Target, the bacteriophage Gp15 protein from Treponema (possibly one domain of it): MIDLKKTGLPESVEVEGGLYYIQTSFKYWLRFLELLETKDTPPNDFDFMYKNKKPSNRLDGLFTLVQFGNPPQILPRIQKSEAAEKVIDYTIDADYIYAAFLEQYGIDLVTSDMHWYKFQALFRGLHDTKLNEIIGYRLYEHTGGKKTDHDRQMEELRRAWKLPLEADETDEDLIDFENKLRGIE

Starting design, a 71-residue minibinder: SRARHIARLRAAAREMQRYRAAAADKNTPGMTGDQRNNRKLDLRLRAEMIASLIPFVVNYLQKEKAKEKKQ

Structure prediction before any mutation:
């Protein structure tokens, strides 16, 4: 999280007691996320995320980079998880993200740069943009009762704006995960 | 070691499920529609990052174990 009492944002990670300075630019982090989704690459393909020295154990480094990319937040008590469709893709939705930042903040994301934490905070702060409408369509759920004309319109919009990516993880996925871990032990 | 990395994977999976559960939480008093949606999206994006990490690490560890079984 951003700490307003400090003069800067975090720029390093600790891996096995060593200190490693990392790229904090949101542009690097978007590339990091994209590479992580391609899977099946050597862990040292993530070396571009380190400014100088790299950790000898690149796998531990990768765990730590993901922890840095997800700064801690206060979470409510645990509830039953839901299957989730993808809501935003930084490549597919790039034009809407770009327009939202320019409209609301006067920030041109093509010519500007910022720390990943600042990007995340500003992204969370977006409101009343076309991107927010699209997010609302993709997150729409009918919560009970008879469907109204509004509900049918929202379901149509959800289908129209649905990302073409795989969405559902089930109880079978969790069982498969545990079986895979037992096989590697 | 492999045992340590498997332990980190289990911890990551638990954290991912925590984010998914928090994203499903409907208790958002005082939030506007955009604030509620943005909160859900942020939590889902956090879970997605971990979900991308998990198969990457599993595949790597499977390959490493296969190398160890060559005798």
């Amino acid at each position: 999280m951003i700490d307003l009492k400090k003069t800067g944002l975090p720029e390093s990670v600790e891996v096995e007691g060593g200190l490693y300075y990392i790229q904090t630019s949101f542009k690097y982090w978007l590339r990091f996320l994209e590479l992580l989704e391609t899977k099946d690459t050597p862990p040292n393909d993530f070396d571009f995320m380190y400014k100088n020295k790299k950790p000898s154990n690149r796998l531990d480094g990768l765990f730590t980079l993901v922890q840095f990319g997800n700064p801690p937040q206060i979470l409510p008590r645990i509830q039953k998880s839901e299957a989730a469709e993808k809501v935003i893709d930084y490549t597919i939705d790039a034009d809407y993200i770009y327009a939202a930042f320019l409209e609301q903040y006067g920030i041109d994301l093509v010519t500007s740069d910022m720390h990943w934490y600042k990007f995340q905070a500003l992204f969370r702060g977006l409101h009343d943009t076309k991107l927010n409408e699209i997010i609302g369509y993709r997150l729409y759920e009918h919560t009970g009762g008879k469907k109204t004309d509004h509900d049918r319109q929202m379901e149509e919009l959800r289908r129209a704006w649905k990302l073409p990516l795989e969405a559902d993880e089930t109880d079978e996925d969790l069982i498969d995960f545990e079986n895979k871990l037992r096989g590697i032990e | 070691s492999r045992a340590r990395h498997i332990a980190r994977l289990r911890a990551a999976a638990r954290e991912m499920q925590r984010y998914r559960a928090a994203a499903a939480d409907k208790n958002t008093p005082g939030m506007t529609g955009d604030q509620r949606n943005n909160r859900k999206l942020d939590l889902r994006l956090r879970a997605e990052m971990i979900a991308s990490l998990i198969p990457f690490v599993v595949n790597y560890l499977q390959k490493e174990k296969a190398k160890e079984k060559k005798q």

The site is largely helical. The binder's two helices cover a hydrophobic stretch around target Leu59 and Phe63, the target's C-terminal helix around Phe177 and Ile184, and loops bearing target Gln73 and Val87. All structures and binding outcomes here are computed, not measured.

## Round 1

Is p.His5Gln + p.Phe56Ala predicted to improve on the starting design? No, it's on par, so the starting design remains the current lead.

Binder Gln5 still rests on target Leu59 but lacks histidine's hydrogen bond to Asp60. Binder Phe56 lay against target Lys39, Thr41, Pro43, Phe46 and Leu62, whereas alanine only grazes Thr41. The contacts don't explain why these losses cost so little.

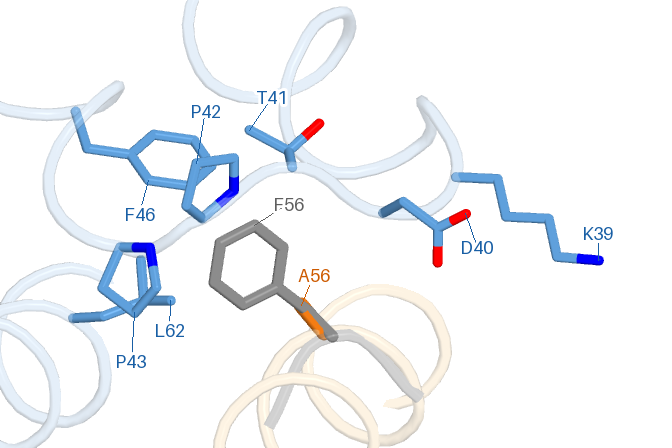
Binder p.Phe56Ala near target Pro43, Phe46 and Leu62, with the old side chain gray, the new one orange and target residues blue. In every panel, a dashed line is a polar contact in that particular model; the text goes by what most predictions agree on, which may be fewer bonds.

## Round 2

Which direction does predicted binding move with p.Ile6Val + p.Arg8Lys? Nowhere; it stays flat, and neither mutation is kept.

Binder Val6 touches target Leu181, Ile184 and Glu185, as isoleucine did. Binder Lys8 retains the salt bridge to target Asp60 and the contact with Phe63. Both substitutes preserve the original chemistry, which probably explains the tie.

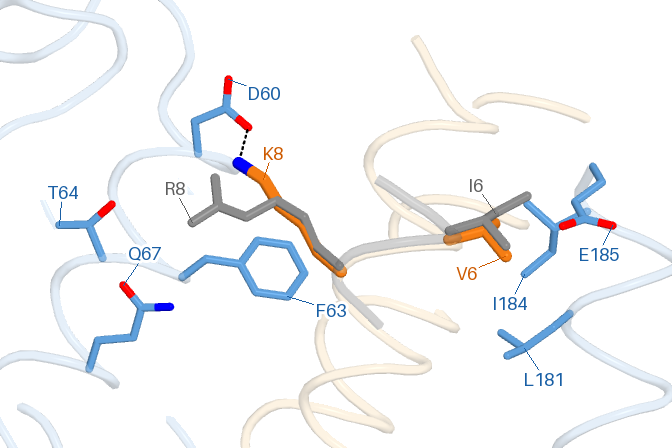
Binder p.Ile6Val + p.Arg8Lys with target Asp60, Phe63, Leu181 and Ile184.

## Round 3

Briefly: what do p.Glu48Lys + p.Val57Ala do to modelled binding? They impair it, and both are dropped.

Binder Glu48 only brushed target Lys86, Val87 and Ile88, and lysine instead forms a salt bridge with target Glu166. Binder Val57 sat against target Leu59 and Phe63, which alanine hardly reaches. Lost hydrophobic packing may outweigh the new ion pair, though the charge reversal could itself be costly.

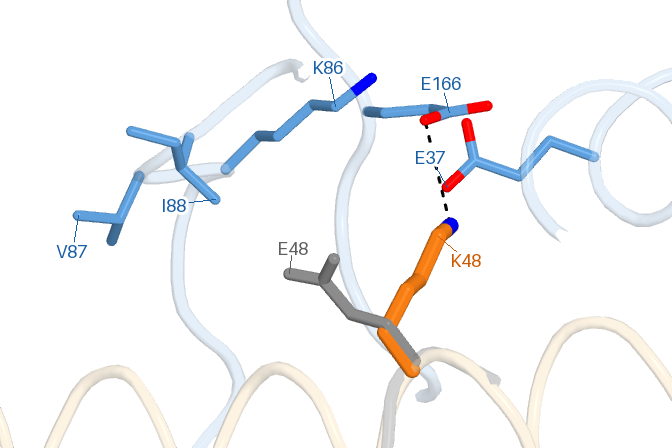
Binder p.Glu48Lys with target Glu37, Lys86 and Glu166.

## Round 4

Is p.Arg44Tyr a predicted gain or loss for binding? Seemingly a gain, and this variant becomes the current lead.

In the second helix, binder Arg44 touched target Ala84 and Leu139 without forming a salt bridge. Tyrosine keeps those contacts and adds target Val87. An aromatic ring plausibly suits these nonpolar neighbors better than a flexible, charged chain.

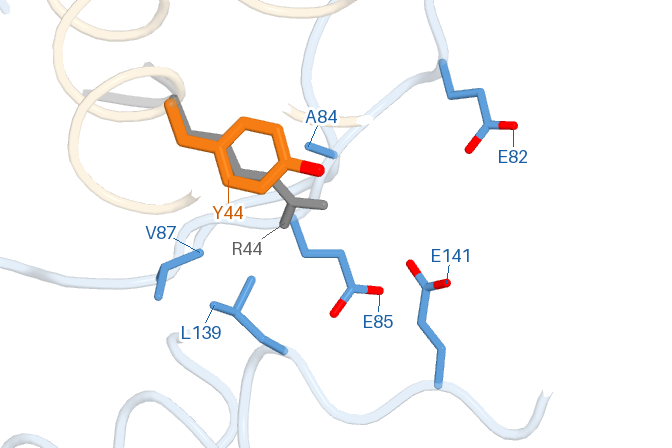
Binder p.Arg44Tyr with target Ala84, Val87 and Leu139.

## Round 5

Is predicted binding lost with p.Gln62Leu? No, it's preserved, but without a gain the mutation is set aside.

Near the binder's C-terminus, glutamine and leucine both lean on target Ile184. The more hydrophobic side chain finds no additional partner, which may be why it adds nothing.

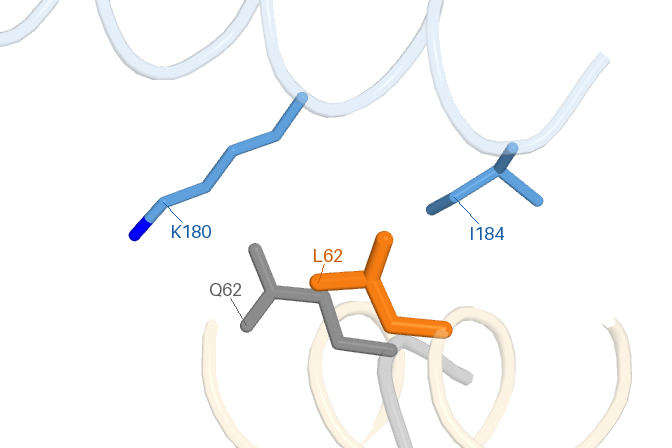
Binder p.Gln62Leu beside target Lys180 and Ile184.

## Round 6

Is p.Asp34Gln expected to enhance or reduce affinity? It is expected to do neither, and the current lead stands.

Binder Asp34 touched target His127 and Asn132 and hydrogen-bonded to the backbone of Asp128, despite their like charges. Glutamine retains only the His127 contact, and binder Asn38 loses its hydrogen bonds to target Arg124, Leu126 and Asn132. Relief from repulsion may offset the lost bonds.

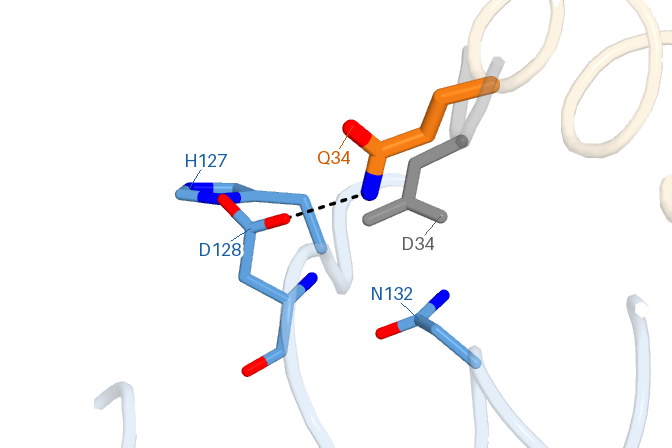
Binder p.Asp34Gln with target His127, Asp128 and Asn132.

## Round 7

Is p.Leu41Thr + p.Val58Thr a predicted improvement over the current lead? Yes, an improvement; both mutations join Tyr44 in the new lead.

Binder Thr41 keeps leucine's contacts with target Val87 and Ile88 but no longer reaches Phe123 or Ile135. Binder Thr58 touches target Lys180, as valine did. Meanwhile, binder Gln17 gains a hydrogen bond to the backbone of target Glu82, and binder Arg20 settles against target Glu82 and Ala84. A smaller residue at 41 may let the helices seat better, but neither mutation can be credited alone.

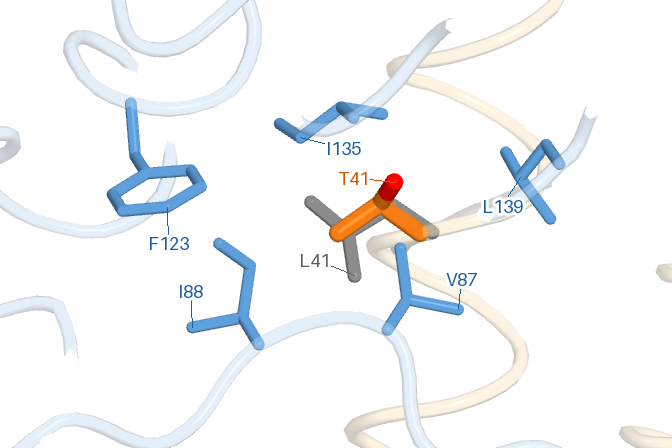
Binder p.Leu41Thr with target Val87, Ile88, Phe123 and Ile135.

## Round 8

Which way does computed binding move with p.Lys26Asp? It stays level, so lysine remains.

Binder Lys26, in the loop between the helices, formed a salt bridge with target Glu141. Aspartate makes no lasting contact. An ion pair on a loop may be worth little because water competes for both charges.

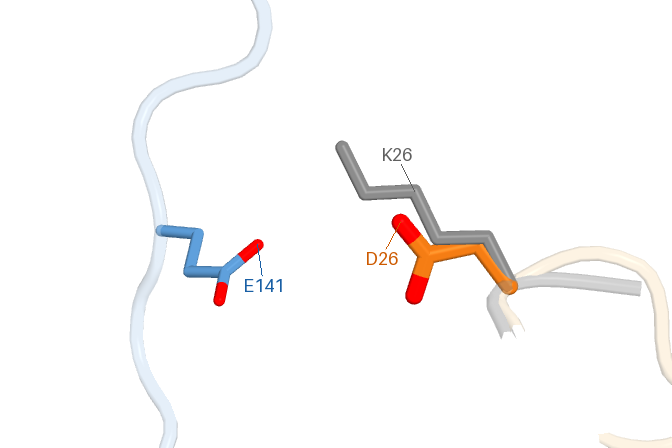
Binder p.Lys26Asp near target Glu141.

## Round 9

In brief, how does p.Glu48Leu affect predicted binding? It impairs it, and the mutation is discarded.

In the current lead, binder Glu48 forms a salt bridge with target Lys86, although it also lies near the like-charged Glu37. Leucine gives up that bridge and finds no steady partner. Together with the lysine result in round 3, this suggests that an acid suits the position.

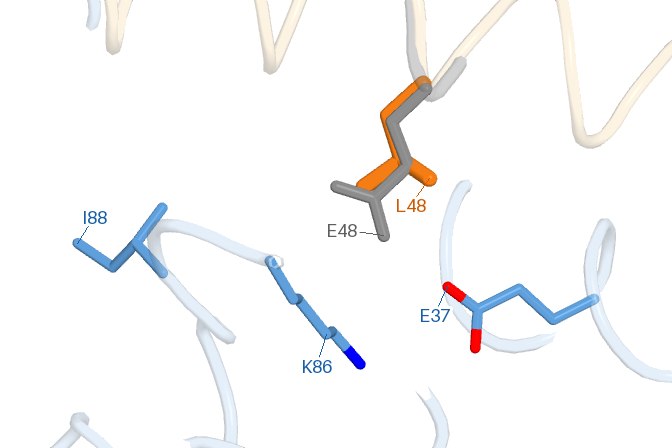
Binder p.Glu48Leu with target Glu37, Lys86 and Ile88.

## Round 10

Would p.Arg20Leu + p.Asn37Val be a gain or a loss for modelled binding? Seemingly a large loss, so the current lead holds.

Binder Arg20 lay along target Glu82, Ala84 and Glu169, forming a salt bridge with the last. Leucine loses them all. Binder Val37 keeps asparagine's contact with target Leu139 and adds Ile135. Removing a long cation from an acidic patch is the likelier cause, though the mutations are not tested separately.

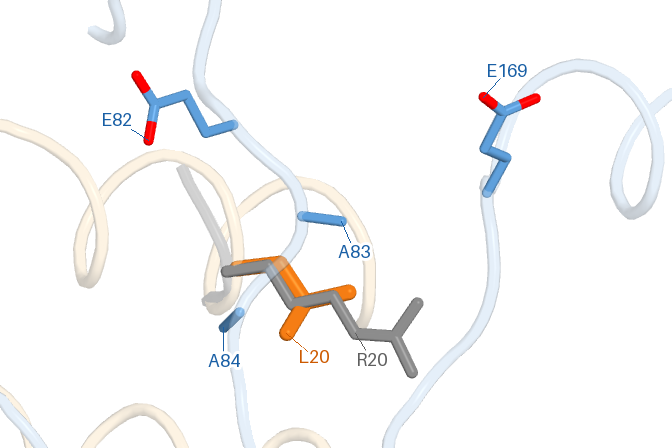
Binder p.Arg20Leu with target Glu82, Ala84 and Glu169.

## Round 11

Is computed binding lost with p.Tyr44Lys? Yes, it declines, and tyrosine stays.

Binder Tyr44 now covers target Glu85, Val87 and Leu139, while lysine reaches only the latter two. Binder Gln17 and Arg20 also lose their hold on target Glu82. Tyrosine has outperformed both arginine and lysine here, suggesting that this surface prefers a broad ring to a positive charge.

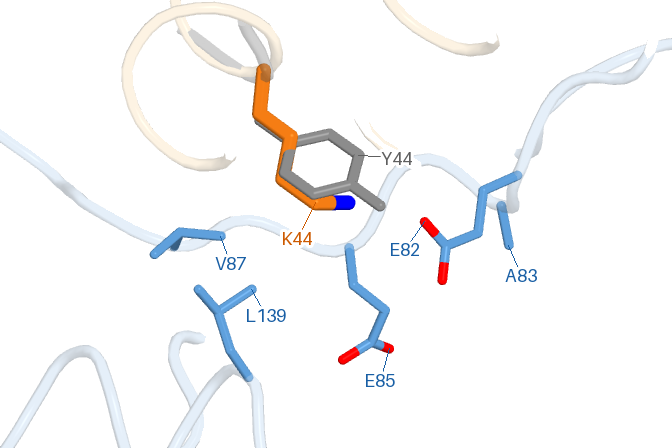
Binder p.Tyr44Lys with target Glu85, Val87 and Leu139.

## Round 12

Is p.Leu45His + p.Arg46Lys expected to be affinity-enhancing or affinity-reducing? It is expected to be reducing, and neither mutation is carried forward.

Binder Leu45 nestled against target Ile88 and Tyr90; histidine keeps Tyr90 and hydrogen-bonds to it, but loses Ile88. Binder Lys46 retains arginine's contacts with target Asn70, Pro71 and Gln73 and no longer sits close to the like-charged Arg124. Nearby, binder Asp42 loses its hydrogen bond to target Gln73. That loss or the reduced hydrophobic packing could be responsible.

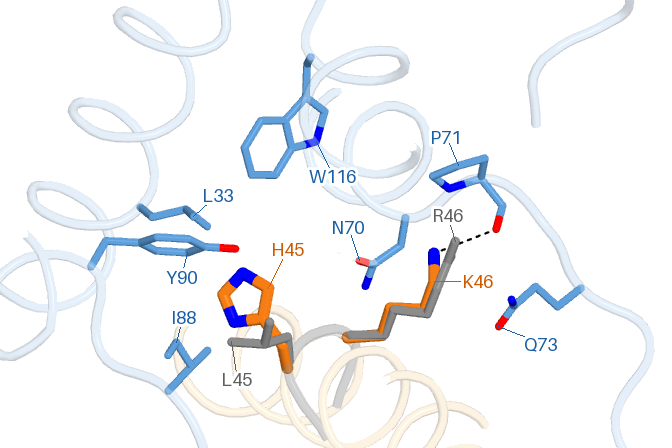
Binder p.Leu45His + p.Arg46Lys with target Asn70, Gln73, Ile88 and Tyr90.

## Round 13

Does p.Ala13Ile + p.Arg46Glu improve on the current lead in predicted binding? No, it's a long step backward, and both mutations are dropped.

Binder Ala13 touched target Phe177, and isoleucine extends to Leu174 and Glu178 as well. Binder Glu46 keeps the backbone hydrogen bond to target Asn70 and touches Gln73, but loses arginine's packing on Asn70 and its bond to the Pro71 backbone. Either that weakened attachment or extra bulk at 13 displacing the first helix might explain the drop.

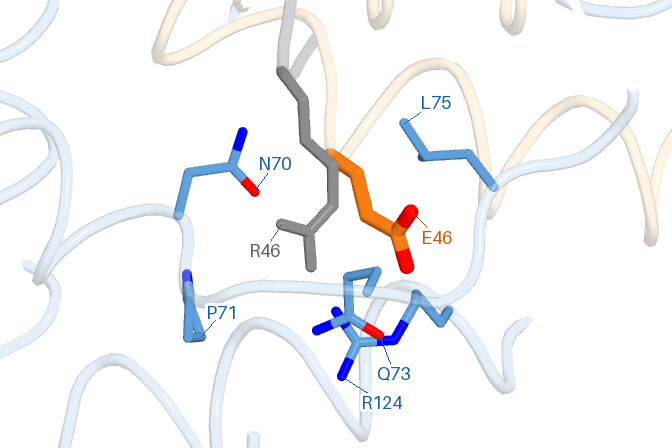
Binder p.Arg46Glu with target Asn70, Pro71, Gln73 and Arg124.

## Round 14

In which direction do p.Arg8Leu + p.Leu9Thr send predicted binding? Sharply downward, leaving the current lead in place.

Binder Leu8 still touches target Phe63 but cannot replace arginine's salt bridge to Asp60. Binder Leu9 lay between target Phe63 and Leu181, whereas the smaller, polar threonine touches Phe177 instead. Lysine at 8 kept the bridge and was tolerated in round 2, so the charge may matter, but the lost packing at 9 is an equally plausible cause.

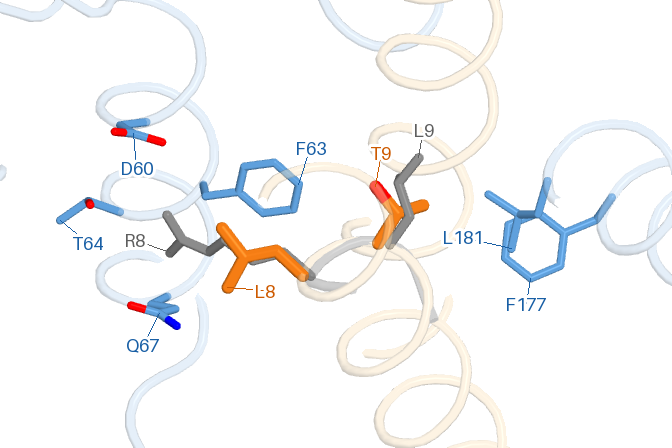
Binder p.Arg8Leu + p.Leu9Thr with target Asp60, Phe63, Phe177 and Leu181.

## Round 15

Briefly: p.Arg10Ile + p.Thr41Phe and predicted binding? The pair impairs it and is not kept.

Binder Arg10 formed salt bridges with target Glu178 and Glu185 and touched Leu181; isoleucine merely rests against Glu178 and Arg182. Binder Phe41 keeps target Val87, loses Ile88 and reaches Phe123 and Ile135, as the original leucine did. Filling that space brings no evident reward, consistent with round 7, although the lost salt bridges could explain the whole decline.

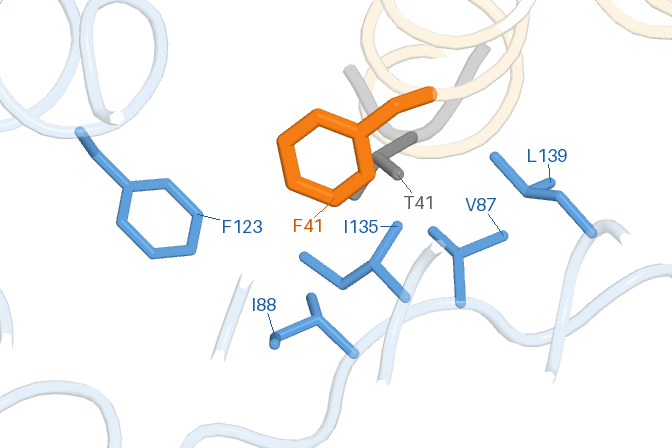
Binder p.Thr41Phe with target Val87, Ile88, Phe123 and Ile135.

## Round 16

Does p.Ser52Phe look like a gain or a loss for computed binding? Seemingly neither; it's a wash, and serine stays.

Binder Ser52 touched target Leu36, and phenylalanine adds Glu37. The ring is accommodated, but a charged neighbor probably offers it little hydrophobic benefit.

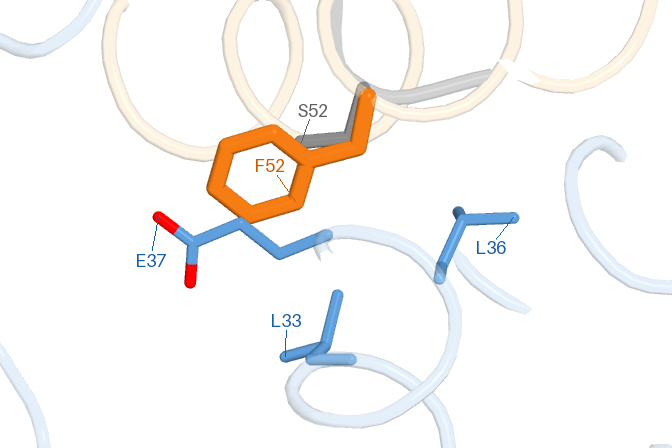
Binder p.Ser52Phe with target Leu33, Leu36 and Glu37.

## Round 17

Is modelled binding lost with p.Lys65Tyr? No, it's preserved, and the current lead is unchanged.

Binder Lys65 hydrogen-bonded to the backbones of target Gly183 and Glu185 and lay against Ile184. Tyrosine keeps only the Ile184 contact. The bonds may count for little because they involve the target's tail, which is likely to be mobile.

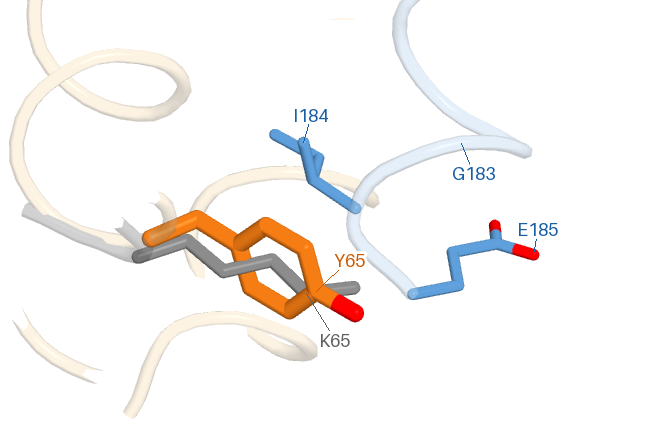
Binder p.Lys65Tyr with target Gly183, Ile184 and Glu185.

## Round 18

Is p.Phe56Tyr expected to raise or lower affinity? It is expected to do neither, so phenylalanine remains.

Binder Tyr56 keeps the ring's contacts with target Leu36, Thr41, Phe46 and Leu62, trading those with Lys39 and Pro43 for a hydrogen bond to the Thr41 backbone. Since the alanine variant in round 1 also held level, this position appears tolerant despite its extensive contacts.

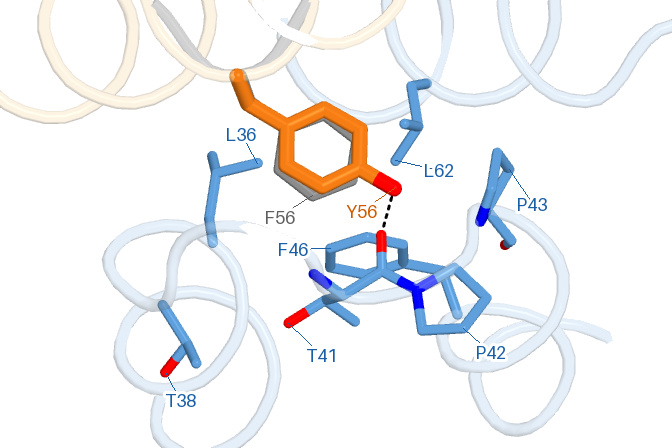
Binder p.Phe56Tyr with target Leu36, Thr41, Pro43, Phe46 and Leu62.

## The final design

The best design overall is the round 7 variant, carrying p.Leu41Thr + p.Arg44Tyr + p.Val58Thr. It is predicted to bind far better than the starting design, with a confidently modelled interface.

Final sequence: SRARHIARLRAAAREMQRYRAAAADKNTPGMTGDQRNNRKTDLYLRAEMIASLIPFVTNYLQKEKAKEKKQ

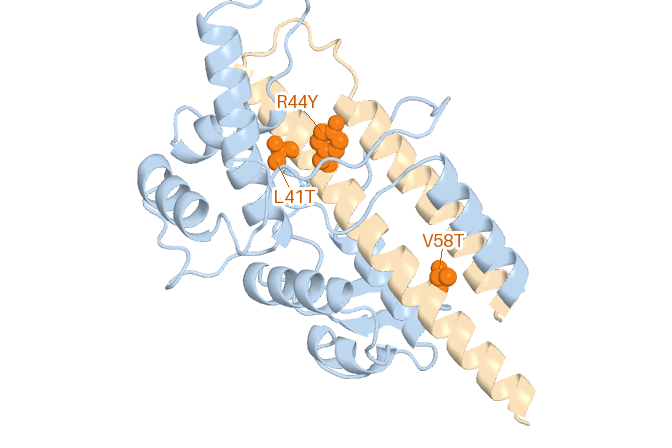
The whole final complex, with the target pale blue, the binder pale orange and side chains that differ from the start as orange spheres.

## What this target wants

The clearest single-mutation evidence favors tyrosine at binder position 44, against target Val87 and Leu139, and glutamate at 48, facing target Lys86. The predictions also favor threonines at binder 41 and 58, supported only as a pair.

Paired mutations point, less certainly, to positive side chains on the binder's first helix: arginine or lysine at 8 for target Asp60, and arginine at 10 and 20 for target Glu178, Glu185 and Glu169. They likewise favor keeping binder Leu9 and Val57 against target Phe63, binder Leu45 against target Ile88, binder Arg46 along the target's Asn70 to Gln73 loop, and a small residue at binder 13.

Binder positions 26, 34, 52, 56, 62 and 65 tolerate the substitutions tried without predicted gain. The predictions argue against lysine at 44, against shrinking the hydrophobic side chains facing target Phe63, and against replacing salt-bridging residues on the helices with nonpolar ones.